The target was a VOC domain-containing protein from Actinomycetota.

Target sequence: MTIRRIVPNVVTQDIEESRRFYSDFLGMDVRMDEPGFLMLASPGNPTAQMTVVSPTADSWDPHTSRSTVAVEVEDVDAACAAAERQGYQVVYPLTTEPWGIRRFFVRAPDGSVINVHSHA

Starting antibody Fv, with heavy (HC) and light (LC) chains each numbered sequentially: VH: EVQLLESGGGLVQPGGSLRLSCAASGFTFSVYDMSWVRQAPGKGLEWVSAIDSEKGDTYYADSVKGRFTISRDNSKNTLYLQMNSLRAEDTAVYYCVKQPDSGFDSYPPSRQSWGRGTTVTVSS VL: QSVLTQPPSVSEAPGQRVTIACSGSSSLIGDNNISWYQQLPGKAPTLLIYYDKLRPSGVSDRFSGSKSGTSASLAISGLQSEDEADYYCAAEPSSTGRMVFGGGTKVTVL

A model of the two together, with the target as the first chain:
């Protein structure tokens, strides 16, 4: 299993306060800006990414606030099979989303929810 | 809320010029590609021009190439369309359009947003 | 030049379902995201469907989009008088911002 990308996801009730902190203070570049959703990246390092979400993003992606980390893997079907075989709790079943990614959500030992995905 | 407010339309003679503006707010303007779409009276929608956000590359429909110039000023959150050598067939309502972001396929694509339009009439 | 073809008009009784076809080449339809716009009389177009079948916030689930091969389709269920409008499909390529529009379909509620 190859990890391609790890993206922290911060859930907030105030997107504009977060924009000021991450973009204005920390100097991250805004790369997506949708109602209730920001994707931010390092100016010189495209793999240093994070997302910030609020409840209004539910109309855009109804599951986007459920996870604290998104992990892109090369083969999500193999990852899901391994999670089931090892007895991890799958909390959102392996699904191909309308925009073409495949993902499942799994609970980590600390109780956090991890979005595991790949492109279909 | 995304808002796009077009201005600069009006009545102009054939061969004349107009500059359309689109004031944008409610989103990070510099991140998104922008375009102009027009609709002649009683007709359908026609794409006119687009400008990308990263390199500033510009694209034009064949019907307007060489006569229209799209530009943007990210410091003013404003999209422009300079229209020269206007013809009667350029008569239309012109809409400013925020294009969806195509660069981050782990997330749902962004949705398009349209302005209210500004009317250009090319008449003697 | 690529073309999207729509019927010029469709009509149906209130409460019924109407379907609007959008036909084109397999490369135009299959390779591009399809969106649908509603244009009420005298108003600017508003987005109903994007990315083939996604609905933006505030759009009723009475509207649905689908796509296969050389055709895309908009369905309106539970037809209401306020649905009388022109409806346009568009193929929305990702690289140049170029949009290809269908000719539009007038929906009449009988």
């Amino acid at each position: 299993m190859t990890i391609r990308r790890i993206v922290p996801n911060v859930v907030t009730q105030d997107i504009e306060e977060s924009r000021r902190f991450y973009s204005d203070f920390l100097g991250m570049d805004v790369r997506m800006d949708e109602p209730g959703f920001l994707m931010l990246a390092s100016p010189g390092n495209p793999t240093a990414q994070m997302t910030v979400v609020s409840p209004t993003a539910d109309s855009w992606d109804p599951h986007t606030s459920r996870s604290t980390v998104a992990v892109e893997v090369e083969d999500v079907d193999a990852a899901c099979a391994a999670a089931e075989r090892q007895g991890y709790q799958v909390v959102y079943p392996l699904t191909t989303e309308p925009w073409g990614i495949r993902r499942f959500f799994v609970r980590a030992p600390d109780g956090s929810v991890i979005n595991v995905h790949s492109h279909a | 809320e995304v808002q796009l407010l077009e201005s600069g339309g009006g009545l102009v003679q054939p061969g004349g010029s107009l500059r359309l503006s689109c004031a944008a707010s409610g989103f990070t303007f510099s991140v998104y590609d922008m375009s102009w779409v027009r609709q002649a009276p009683g007709k359908g929608l026609e794409w006119v021009s687009a400008i990308d956000s990263e390199k500033g590359d510009t694209y034009y429909a064949d019907s307007v190439k060489g006569r229209f110039t799209i530009s943007r000023d990210n410091s003013k959150n404003t999209l422009y369309l300079q229209m020269n050598s206007l013809r009667a067939e350029d008569t239309a309502v012109y809409y400013c359009v925020k294009q969806p972001d195509s660069g981050f396929d782990s997330y749902p694509p962004s949705r398009q947003s349209w302005g209210r339009g500004t009317t250009v009439t090319v008449s003697s | 030049q690529s073309v999207l073809t729509q019927p010029p008009s469709v009509s149906e009784a209130p409460g019924q379902r109407v379907t609007i076809a959008c036909s084109g080449s397999s490369s135009l339809i299959g390779d591009n995201n399809i969106s649908w716009y509603q244009q009420l009389p005298g108003k600017a177009p508003t987005l109903l469907i994007y990315y083939d079948k996604l609905r933006p916030s505030g759009v009723s689930d009475r509207f649905s989009g689908s796509k296969s091969g050389t055709s895309a389709s908009l369905a309106i269920s539970g037809l209401q008088s306020e649905d009388e409008a022109d409806y346009y499909c568009a193929a929305e390529p990702s690289s140049t911002g170029r949009m290809v529009f269908g000719g539009g379909t007038k929906v009449t509620v009988l």

All structures and binding outcomes here were predicted computationally, and none was measured in an experiment.

The first candidate changed HC CDR-H3 by D to K at position 101 and F to D at position 104. It was predicted to bind better and became the template. HC F104 had rested against target R31, M32 and M39, whereas HC D104 formed a salt bridge with target R5. HC 101 only grazed the target either way, so the new charge pair was the likelier cause, though untested alone.

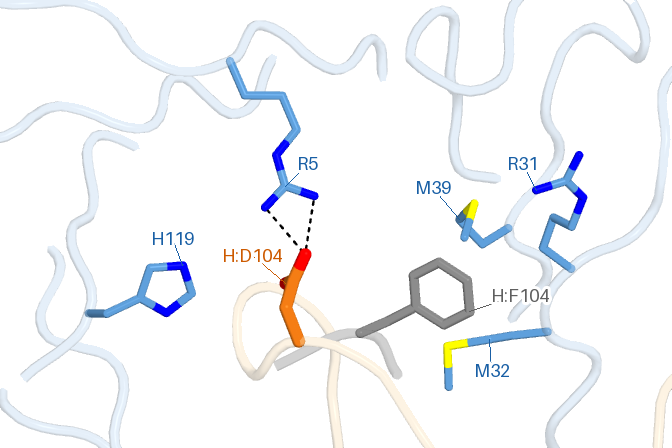
HC F to D at position 104, with the old side chain gray, the new one orange, and target R5, R31, M32 and M39 blue. Dashes in these pictures mark polar contacts in a single prediction; the text goes by what most predictions agree on, which may be fewer bonds.

Next came HC D to G at position 105 and S to I at position 106. The modelled interaction got stronger, and both edits were kept. The old side chains had hydrogen-bonded to target H119, and HC S106 also to target R5 and H117. Now both backbones hydrogen-bonded to target W99, and HC I106 lay against target H117. Glycine's flexibility may have let the loop settle there.

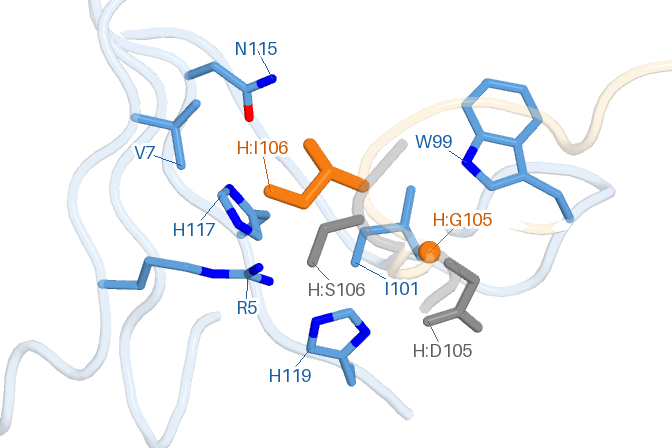
HC D to G at position 105 and S to I at position 106, with target R5, W99, H117 and H119.

With HC G to I at position 105 and P to H at position 108, predicted binding was worse, and the template stayed. HC I105 exchanged the backbone bond to target W99 for side-chain contact with it and M32. HC H108 left the proline's place against target W60, D61 and W99 for E34, P35 and F37. Either edit could have disturbed the loop's shape.

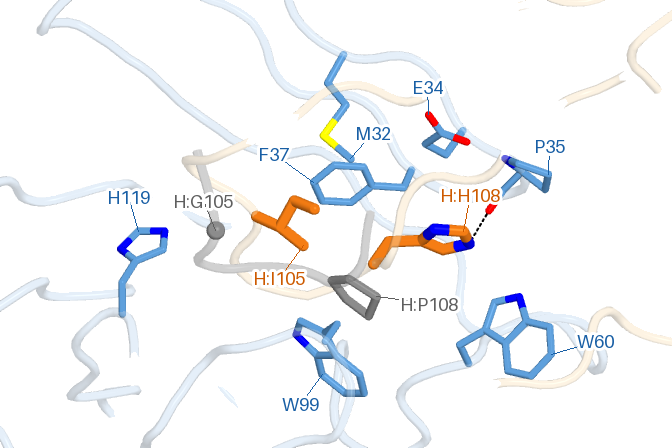
HC G to I at position 105 and P to H at position 108, with target M32, E34, F37, W60 and W99.

HC K to P at position 101, paired with LC L to F at position 54, made the modelled interaction much weaker and was dropped. HC 101 shifted from target R31 to M32. In CDR-L2, LC L54 had fitted against the target's P98 and W99 loop, but phenylalanine found no lasting contact. Lost nonpolar contact or a proline-constrained CDR-H3 could explain the result.

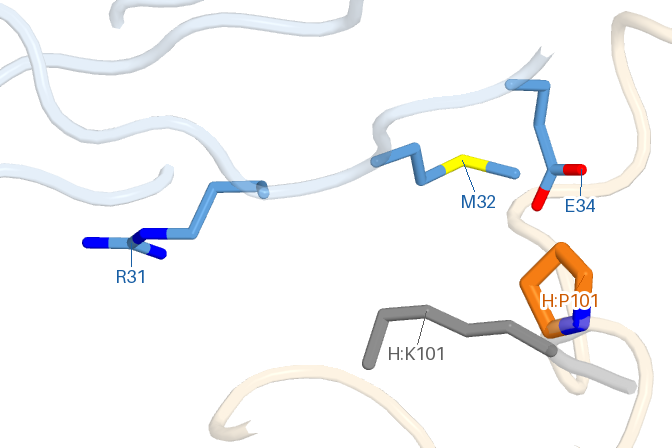
HC K to P at position 101, with target R31, M32 and E34.

The following candidate carried HC D to T at position 104 and S to P at position 110. Predicted binding was essentially unchanged, so the template stood. HC T104 gave up the salt bridge to target R5 and a hydrogen bond to Q49, but reached R5 through its backbone and touched M39. HC P110 lost serine's hydrogen bond to target E34 while lying against E34 and M32. Gains and losses may have cancelled.

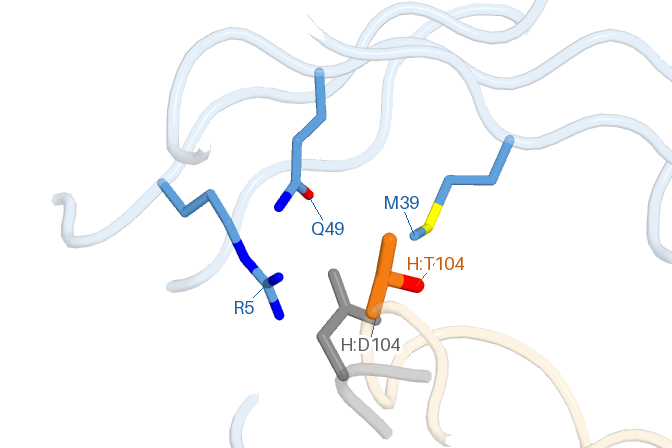
HC D to T at position 104, with target R5, M39 and Q49.

On its own, HC I to L at position 106 left the modelled interaction about level and was not adopted. Leucine kept the contact with target H117 and added V7 and A70, but lost the backbone bond to W99. The broader nonpolar contact brought no net benefit.

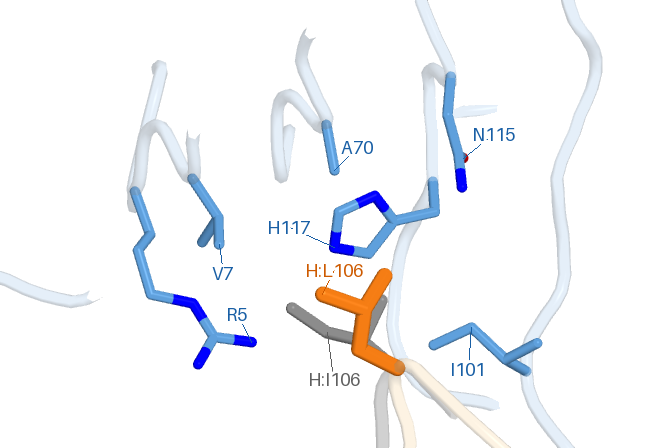
HC I to L at position 106, with target V7, A70 and H117.

A candidate combining HC I to T at position 106 with LC Y to P at framework position 50 was predicted to bind worse and was set aside. Threonine replaced contact with target H117 by hydrogen bonds to R5 and H119, and LC P50 met target W60, which tyrosine had only brushed. However, HC G105 lost its bond to target W99, and LC K53 left target P98. Those neighbouring losses may have outweighed the gains.

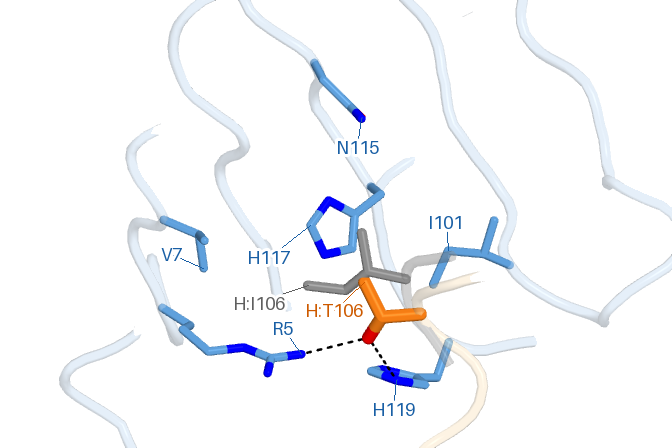
HC I to T at position 106, with target R5, H117 and H119.

HC I to F at position 106 and LC K to S at position 53 weakened the modelled interaction, and neither was retained. The ring spread beyond target H117 to R5, E72, I101 and H119, while HC D104 lost its salt bridge and HC G105 its backbone bond, suggesting crowding. The short LC S53 also lost lysine's contact with target P98.

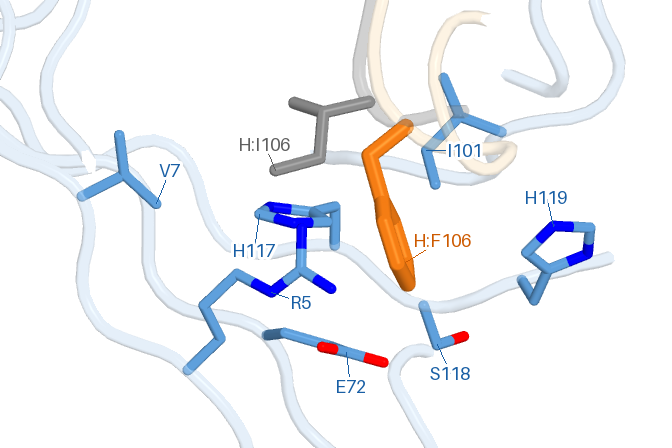
HC I to F at position 106, with target R5, E72, I101, H117 and H119.

In HC CDR-H1, V to T at position 31 and Y to W at position 32 gave far worse predicted binding and were discarded. HC V31 had touched target V30 and R31, and HC Y32 had hydrogen-bonded to target E34 and the D33 backbone. Tryptophan lacks tyrosine's hydroxyl, which may have mattered, but the candidate could not be placed reliably on the target, so its contacts were unknown.

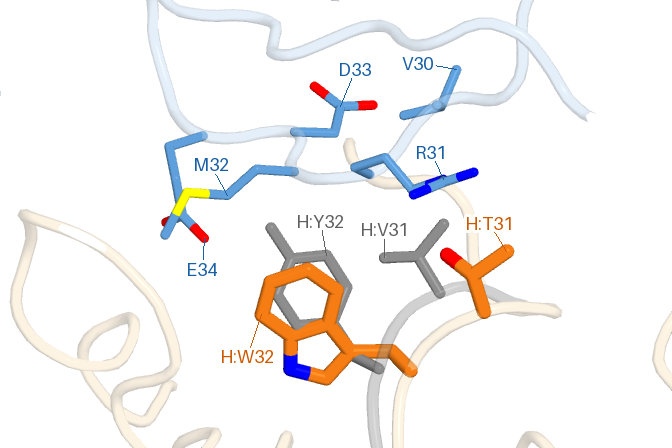
HC V to T at position 31 and Y to W at position 32, overlaid on the template's pose with target V30, R31, D33 and E34.

The modelled interaction got weaker with HC S to H at position 110 and LC S to Y at position 57, leaving the template in place. Histidine lay against target E34, P35 and W60 without serine's hydrogen bond to E34. LC Y57 touched target S59, previously only skimmed. HC P109 came away from target W99, so the added bulk may have displaced the loop.

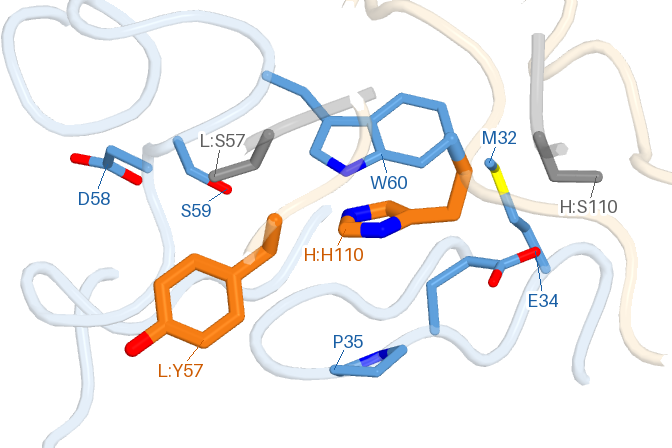
HC S to H at position 110 and LC S to Y at position 57, with target E34, P35, S59 and W60.

A lone edit, HC R to P at position 111, was predicted to improve binding and entered the template. Arginine had made no stable contact, and proline only grazed target E34. Elsewhere, HC D104 gained a backbone bond to target R5 and contact with Q49, while HC V31 left target V30 and R31. The benefit was probably indirect, perhaps through stiffening of CDR-H3.

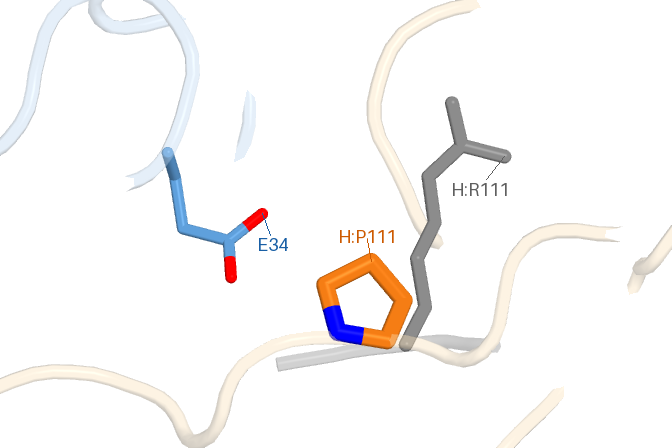
HC R to P at position 111, with target E34.

HC I to S at position 106 and Y to H at position 107 strengthened the modelled interaction, and both were carried forward. The restored serine traded nonpolar contacts and the backbone bond to target W99 for a hydrogen bond to R5. Histidine kept tyrosine's contact with target F37, left T51 and T64, met W60 and hydrogen-bonded to D61. HC P109 and LC S57 gained hydrogen bonds to target W60 and S59, respectively. A better fit along this stretch apparently outweighed the bonds that HC Y32 and K98 lost to target E34.

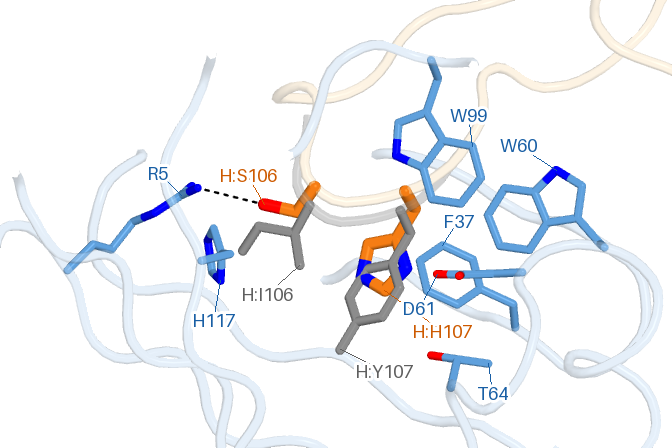
HC I to S at position 106 and Y to H at position 107, with target R5, F37, W60 and D61.

After LC L to R at position 54 and S to L at position 57, the candidate was predicted to bind much worse, and the template was kept. Arginine abandoned target P98 and W99 for the W60 backbone. LC L57 touched target W60 but lacked the hydroxyl for serine's bonding to S59, and HC H107 lost its bond to target D61. Both replacements of LC L54 had thus lost the same nonpolar patch, though neither was tried alone.

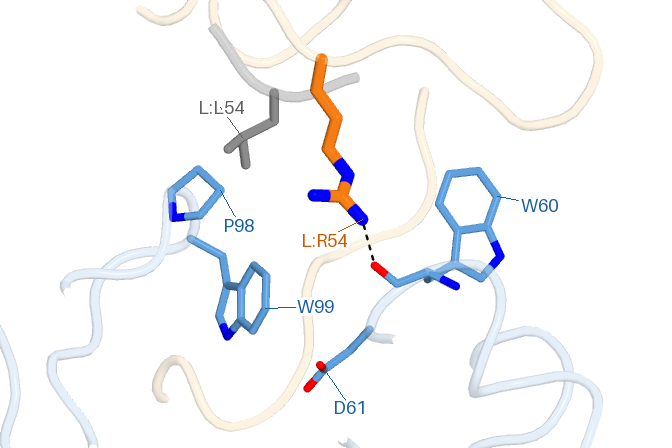
LC L to R at position 54, with target W60, P98 and W99.

HC Y to E at position 32 and G to P at position 105 sharply weakened the modelled interaction and were rejected. The original residues had hydrogen-bonded to the target's D33 backbone and W99, respectively. No trustworthy placement emerged, leaving the cause uncertain. Glutamate may have been repelled by target D33 and E34, while proline lacks glycine's flexibility and backbone NH.

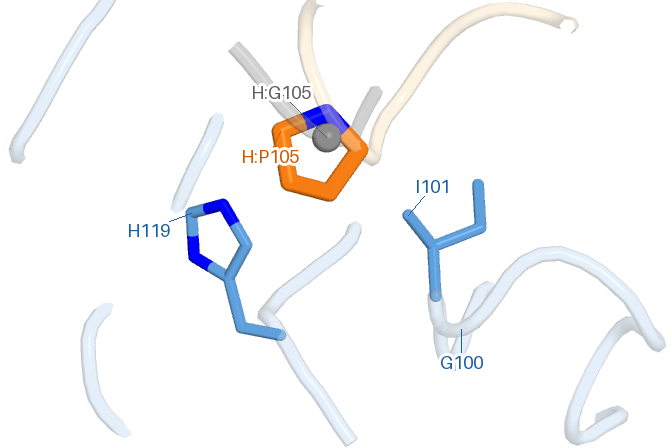
HC G to P at position 105, with target G100, I101 and H119.

The best design overall was predicted to bind far better than the start, with a confidently modelled interface. It differed by HC K101, D104, G105, H107 and P111.

Final sequence: VH: EVQLLESGGGLVQPGGSLRLSCAASGFTFSVYDMSWVRQAPGKGLEWVSAIDSEKGDTYYADSVKGRFTISRDNSKNTLYLQMNSLRAEDTAVYYCVKQPKSGDGSHPPSPQSWGRGTTVTVSS VL: QSVLTQPPSVSEAPGQRVTIACSGSSSLIGDNNISWYQQLPGKAPTLLIYYDKLRPSGVSDRFSGSKSGTSASLAISGLQSEDEADYYCAAEPSSTGRMVFGGGTKVTVL

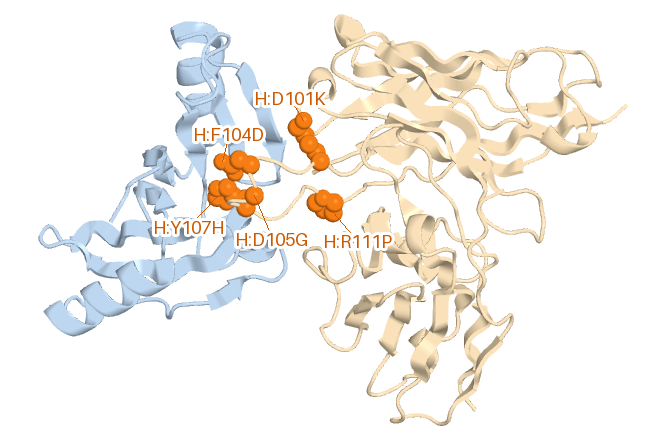
The whole final complex, with the target pale blue, the binder pale orange and side chains differing from the start as orange spheres.

The predictions favored an interface centred on CDR-H3: an acid at HC 104 facing target R5 (threonine was tolerated alongside HC P110), glycine at HC 105 beside target W99, and serine at HC 106 with histidine at HC 107, reaching target R5, F37, W60 and D61. Prolines suited HC 108 and 109 against target W60, and HC 111 just off the interface. At the flanks, the best design kept HC T28 and Y32 hydrogen-bonded to target D33, LC K53 and L54 against the target's P98 loop, and LC S57 bonded to target S59. The predictions argued against replacing HC Y32, HC G105 or LC L54, and against bulky rings at HC 106 or 110, though all of those warnings came from paired edits.